# Fitting a minibinder to the ribonuclease P protein

The surface this binder covers is a patch of β-sheet bordered by loops, where hydrophobic side chains lie among lysines and arginines. It belongs to the protein component of ribonuclease P from Oxalobacteraceae.

Target sequence: MPGEGSHDFARARRILKTDEFSSVFRLRPTQKSAHFVLYTRPSPLPHARLGIVAAKRFAPRAVTRNTIKRVTRELFRTNQIVAVDCIVRLARPVNTKAGPATNSALKRLLHAELSRLLGSQHPDAQRPRRPAPPAPVPTPPTP

The starting design is a helical minibinder of 64 residues: SLEFYKKGMKFNGLSDEQIDYVANNFEAGKSADDVSEEFLKKYKNEELYPIAEIMLQLLEDEQQ

Modelled complex:
Amino acid sequence: MPGEGSHDFARARRILKTDEFSSVFRLRPTQKSAHFVLYTRPSPLPHARLGIVAAKRFAPRAVTRNTIKRVTRELFRTNQIVAVDCIVRLARPVNTKAGPATNSALKRLLHAELSRLLGSQHPDAQRPRRPAPPAPVPTPPTP
Amino acid sequence: SLEFYKKGMKFNGLSDEQIDYVANNFEAGKSADDVSEEFLKKYKNEELYPIAEIMLQLLEDEQQ
């Protein structure tokens, strides 16, 4: 049986304080879905990092919160994402207390919404657009 | 490193009074979820509540 296992979701891919500076806390919402908000900022590292915020007021049951976290981490791990910090925040309830804490409908909802949110940060989704833009786009706001 | 997250809250728009409220309750042993929910109930601020929630969750995760 499991018990000790691969809990080795790349810890270098989690947002941790060890390399944080004041700019890490400038939170800018960049994409929204029906139930989630994605916040991003440039990563201080040459790769993406992930934070997940699933508050009890939107998901009172731990099983629901853990399901959200598992699906988000799996999608983050299996997608290529530009070098940004991604904070995925649950902003609306995804089920009711009367219903099950998880089911196939919830998992389909999570996969659809979170794939779209995280996919917006895929290098292909950051693609150049049409022919040769004339001027560079302004960089994100500095602190 | 509580001071670091307090700075992050201030940069994102929380007042000094709001930051003190959050910090005092978290230092008293309340969870990030509980303090965040109490913040929302006390200040009724849907724009700042996500900021407090995110910062407290990151701080709580760091201490584990």

All the structures and binding changes here are computed, and none has been measured at the bench. Each mutant is made from the parent, meaning the best design so far, and compared with it.

## Helix 4 against the sheet

Could E to F at position 53 give the binder a tighter hold on the target?

Result: No, the predicted hold is far looser. The binder's E53, on helix 4, rests against target V53 and forms a salt bridge with target R89. Phenylalanine removes the charge and adds a rigid ring that may be hard to accommodate, though the mutant cannot be placed reliably enough to tell.

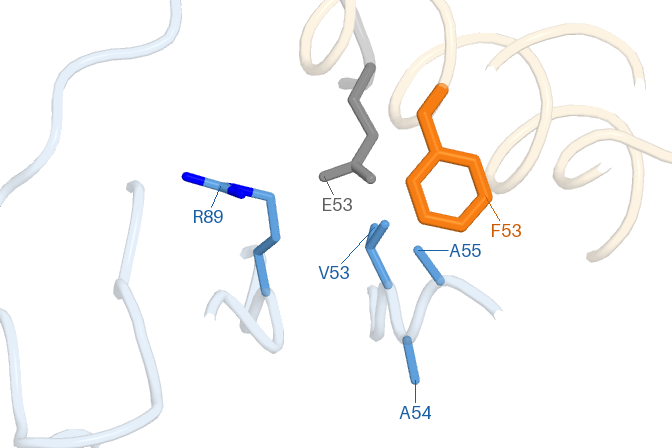
E to F at position 53 near target V53 and R89, with the old side chain gray, the new one orange and target residues blue. Only one of the repeated predictions is pictured each time, with dashes for its possible hydrogen bonds; the text goes by what most predictions agree on, which may be fewer bonds.

Is P to Q at position 50 deleterious to binding?

Result: No, it is predicted to be neutral, and the parent stays. Both proline and glutamine lie against target R89 from helix 4, and the polar amide brings no new interaction.

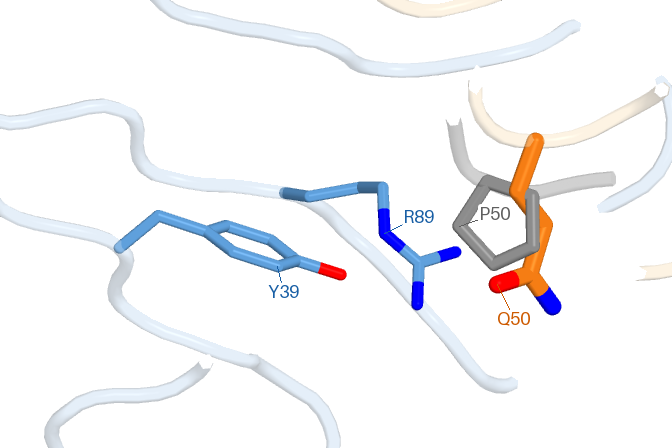
P to Q at position 50, beside target Y39 and R89.

Would I to L at position 54 hurt the binder's grip?

Result: Yes, modelled binding is much weaker. The binder's I54 nestles among target L27, Y39, I87 and R89, whereas the mutant finds no dependable arrangement on the target. Leucine has the same size but branches farther from the backbone, which suggests that this site is sensitive to shape.

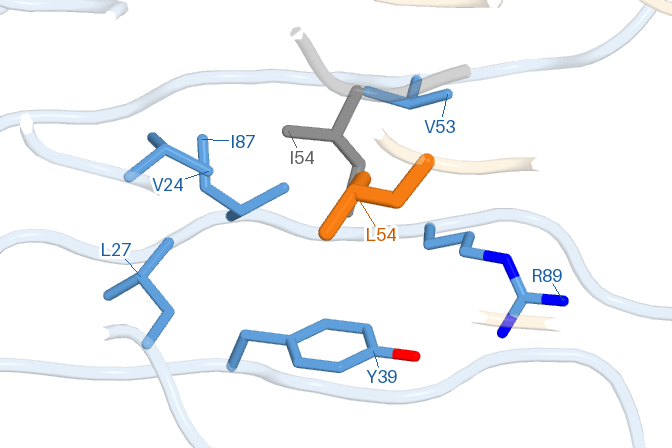
I to L at position 54, among target L27, Y39, I87 and R89.

How does I to W at position 54 alter the way the binder recognises the target?

Result: Predicted recognition worsens sharply. Again the binder's placement is uncertain. Tryptophan is probably too bulky for the space isoleucine fills, so being hydrophobic does not seem to be enough here.

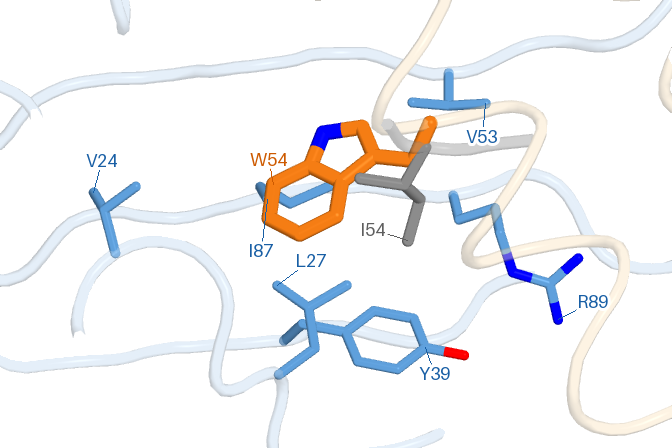
I to W at position 54, laid onto the parent's pose among target L27, Y39, I87 and R89.

## Around helices 3 and 4

Does D to Y at position 33 do anything to binding at all?

Result: Yes, it is expected to weaken it. The binder's D33, on helix 3, touches target A55 and K56 and hydrogen-bonds to the K56 backbone. Tyrosine keeps both neighbours but loses the bond, which a short carboxylate is presumably better placed to make. Binder I54 also loses touch with target R89, and new helix 1 contacts with target D19, S23 and R26 apparently fail to compensate.

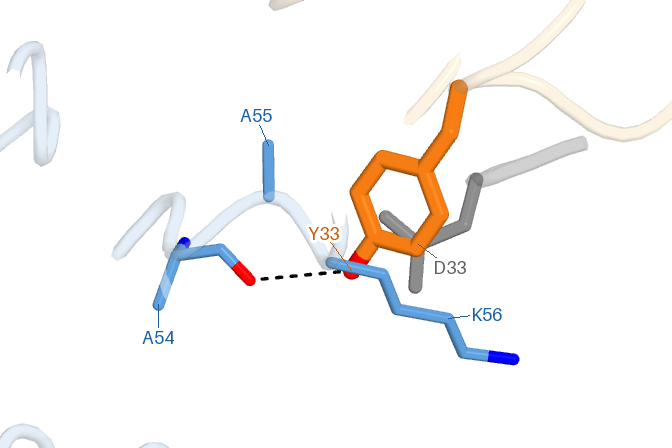
D to Y at position 33, next to target A55 and K56.

Could L to Y at position 58 tighten the hold?

Result: No, the computed hold stays similar, so leucine remains. Either side chain reaches from helix 4 to target I15. With tyrosine the binder shifts: its N12 loses a hydrogen bond to the backbone of target F25, and its I51 and I54 come away from target L27. The contacts do not explain why these losses are tolerated.

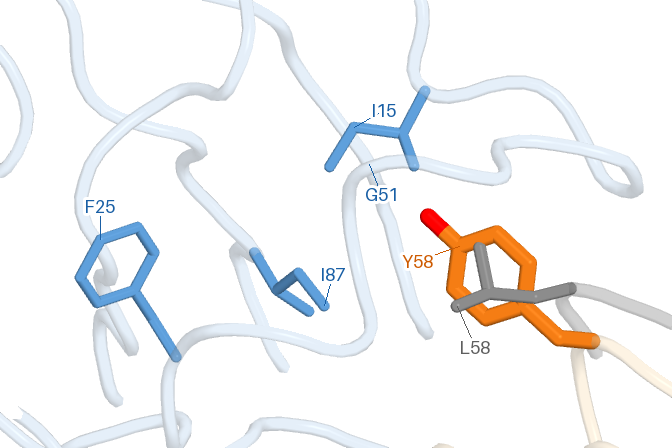
L to Y at position 58, with target I15, F25, G51 and I87.

Is P to I at position 50 deleterious?

Result: No, it is predicted to be advantageous, and this mutant becomes the parent. Isoleucine leans on target R89, as proline did. It may suit a helix better, but so would glutamine, which made no difference. A likelier reason is that its branched hydrocarbon fits well along the nonpolar stem of the arginine.

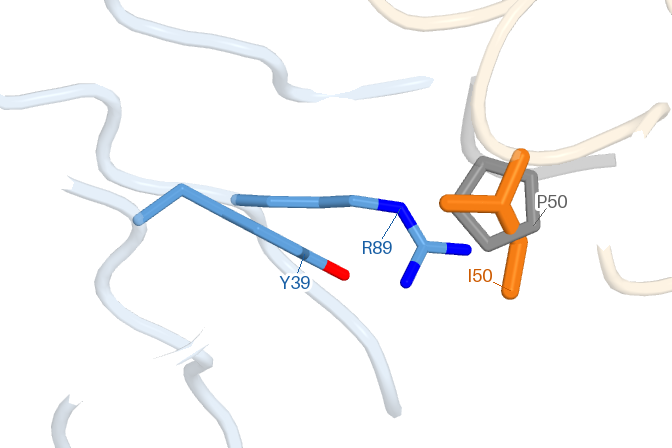
P to I at position 50, beside target Y39 and R89.

Would E to W at position 53 hurt the new parent's grip?

Result: Yes, it greatly weakens predicted binding. The parent's glutamate still meets target V53 and pairs with target R89, while the mutant has no trustworthy docking position. As with phenylalanine, aromatic bulk, the lost charge or both could be responsible.

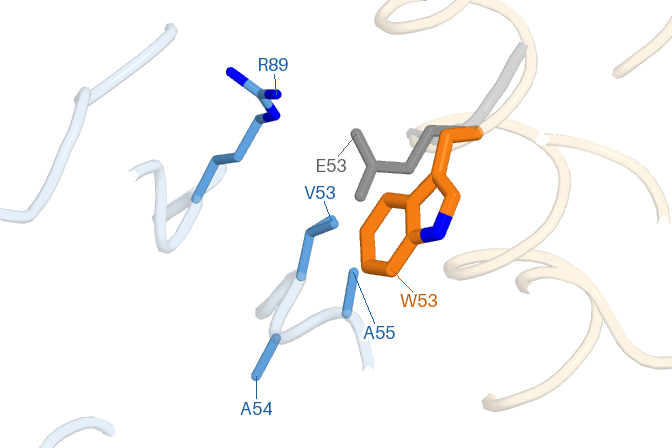
E to W at position 53, laid onto the parent's pose near target V53 and R89.

## The N-terminal loop, helix 1 and helix 4

How does S to W at position 1 affect recognition?

Result: Modelled recognition worsens. The serine, in the binder's opening loop, only grazes target K17, and tryptophan finds no lasting partner. Binder F4 also loses contact with target F21, so the effect may be indirect.

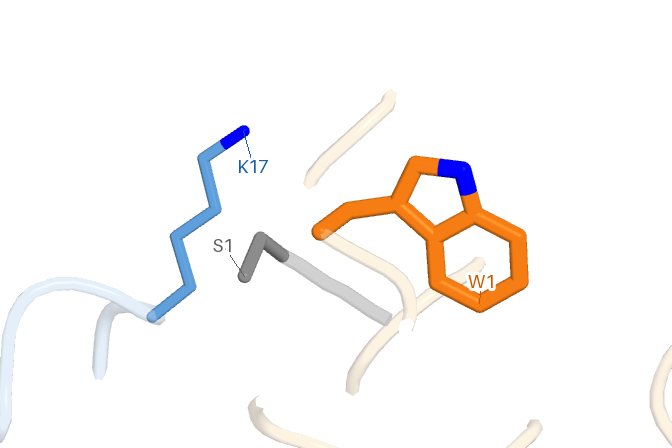
S to W at position 1, near target K17.

Does F to I at position 11 make any difference to binding?

Result: Not really; the prediction is neutral, and phenylalanine stays. In the parent, F11 on helix 1 spans target V24, F25 and R26. The smaller isoleucine reaches only V24, and binder I51 parts from target L27. The ring's full reach seems dispensable.

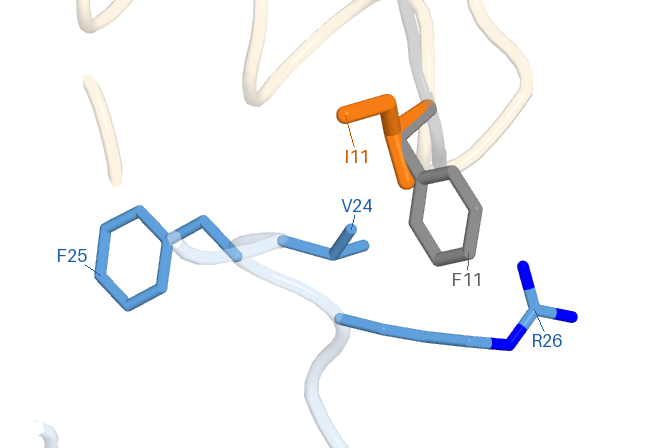
F to I at position 11, alongside target V24, F25 and R26.

Could L to V at position 58 give a tighter hold?

Result: No, the expected hold is looser. In this parent, L58 lies against target G51 and I87 in the sheet, whereas valine touches target F21 instead. Since tyrosine was tolerated earlier, the position may need more length than valine offers.

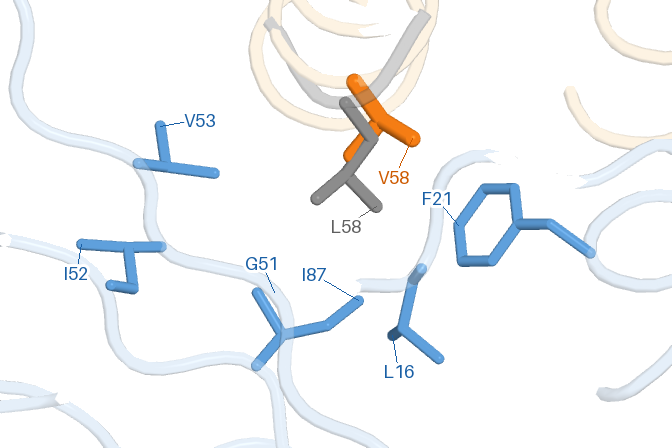
L to V at position 58, with target F21, G51 and I87.

Is G to R at position 8 deleterious to binding?

Result: Yes, it is computed to be deleterious. This helix 1 glycine has no consistent contact with the target, and arginine merely brushes target S22 and S23. A long, charged side chain probably costs more to accommodate than such light contact repays.

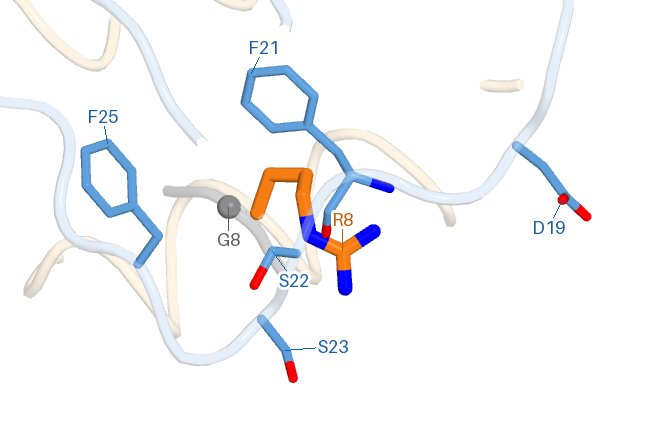
G to R at position 8, near target S22, S23 and F25.

Would E to S at position 53 hurt the binder's grip?

Result: Yes, predicted binding falls steeply. Serine gives up glutamate's salt bridge to target R89 and scarcely reaches target V53. Binder N12 also loses its hydrogen bond to the backbone of target L27. Serine seems too short to take over either of glutamate's roles.

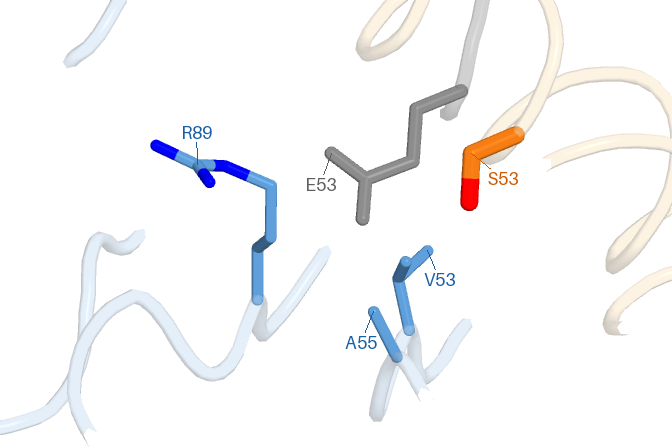
E to S at position 53, near target V53, A55 and R89.

How does G to V at position 8 alter recognition of the target?

Result: Predicted recognition improves greatly, and V8 joins I50 in the parent. Where glycine offered no side chain, valine settles against target V24 and F25, although binder F4 loses contact with target F21. The contrast with arginine suggests that this spot rewards a compact, nonpolar group that can cover the target's hydrophobic loop residues.

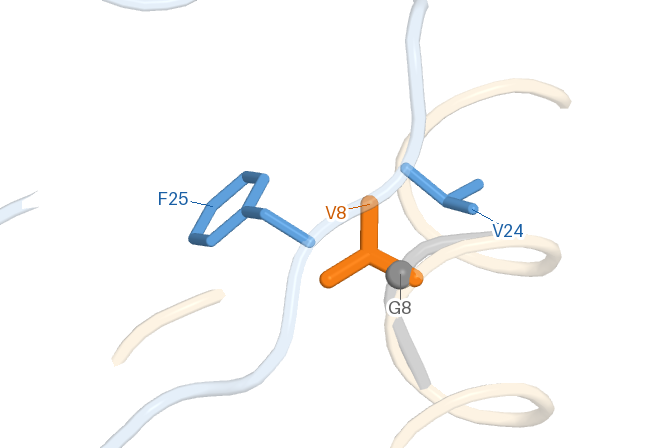
G to V at position 8, beside target V24 and F25.

Does E to L at position 53 do anything to binding?

Result: Yes, it strengthens modelled binding, and L53 is carried forward. Leucine keeps the contact with target V53 while giving up the salt bridge to target R89. Elsewhere, binder F4 gains target T18 and V24, and binder N12 gains packing against target L27. Binder E46 loses its salt bridge to target R57, and binder I51 and I54 lose target L27 and V53, respectively.

The charge at position 53 is therefore dispensable, at least in this parent. Leucine is close to glutamate in size, so it may fit where serine is too small and rings too large. Those other replacements were made without V8, however, so the background could also matter.

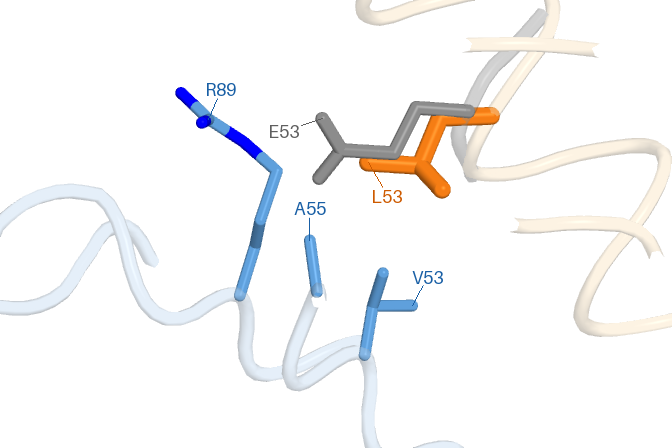
E to L at position 53, near target V53, A55 and R89.

## Helix 3 and the basic loop

Could L to V at position 40 tighten the binder's hold?

Result: No, the predicted hold is much the same, and the parent is kept. Both side chains only skim target R57 from helix 3. That arginine gains a contact with binder E37 and a salt bridge with binder E46, while binder N12 stops packing against target L27, with no evident net benefit.

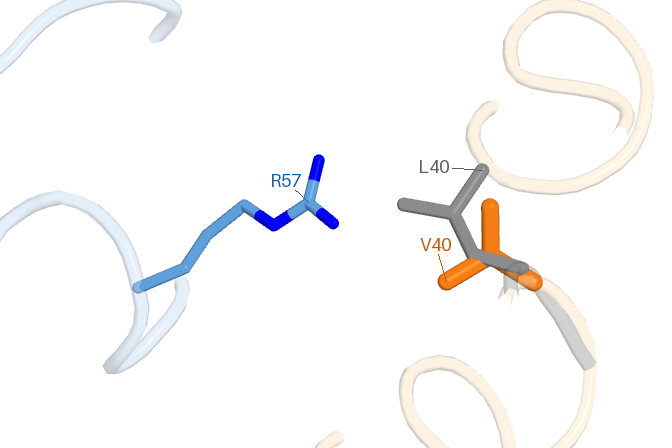
L to V at position 40, near target R57.

Is D to Y at position 33 deleterious in the current parent?

Result: Yes, and the predicted loss is large. Aspartate still touches target A55 and K56 and bonds to the K56 backbone, but this time the tyrosine mutant cannot be positioned with any certainty. Loss of that hydrogen bond is a plausible cause, though the contacts do not show why the penalty is greater than before.

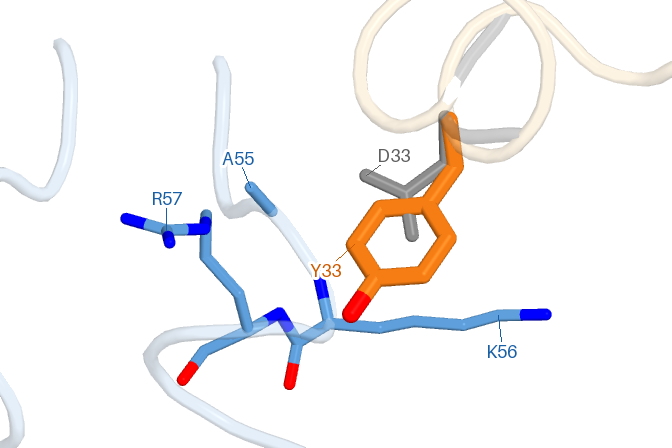
D to Y at position 33, laid onto the parent's pose beside target A55, K56 and R57.

## The interface as a whole

The best design combines G to V at position 8, P to I at position 50 and E to L at position 53. It is predicted to bind far better than the starting design, and its interface is modelled with confidence.

Final sequence: SLEFYKKVMKFNGLSDEQIDYVANNFEAGKSADDVSEEFLKKYKNEELYIIALIMLQLLEDEQQ

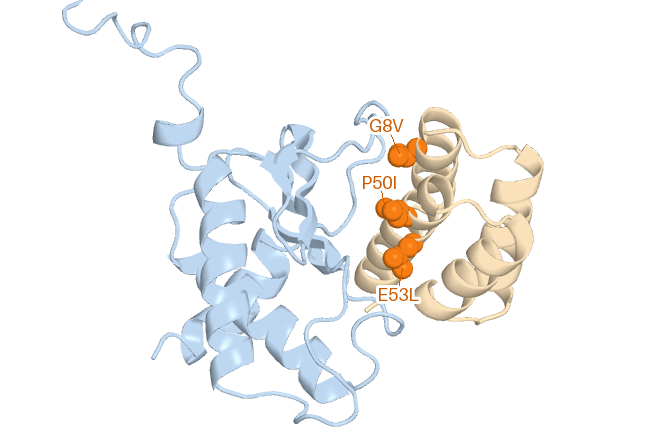
The final complex, with the target pale blue, the binder pale orange and side chains that differ from the start as orange spheres.

On the target's sheet, the predictions favor closely fitted aliphatic side chains from helix 4: isoleucine at 50 against target R89, leucine at 53 against target V53, and isoleucine at 54 among target L27, Y39, I87 and R89. Position 58 appears to need the reach of leucine or tyrosine.

On the target's loops, they favor a mix of nonpolar packing and backbone hydrogen bonds. Binder F4, V8 and F11 cover target V24 and F25, with a compact hydrophobic residue especially valuable at 8 and some latitude at 11. The short polar side chains of binder N12 and D33 bond to the target's backbone, although N12 itself was never varied.

The replacements to avoid, by these predictions, are aromatic rings or serine at 53, leucine or tryptophan at 54, valine at 58, tyrosine at 33, arginine at 8 and tryptophan at 1.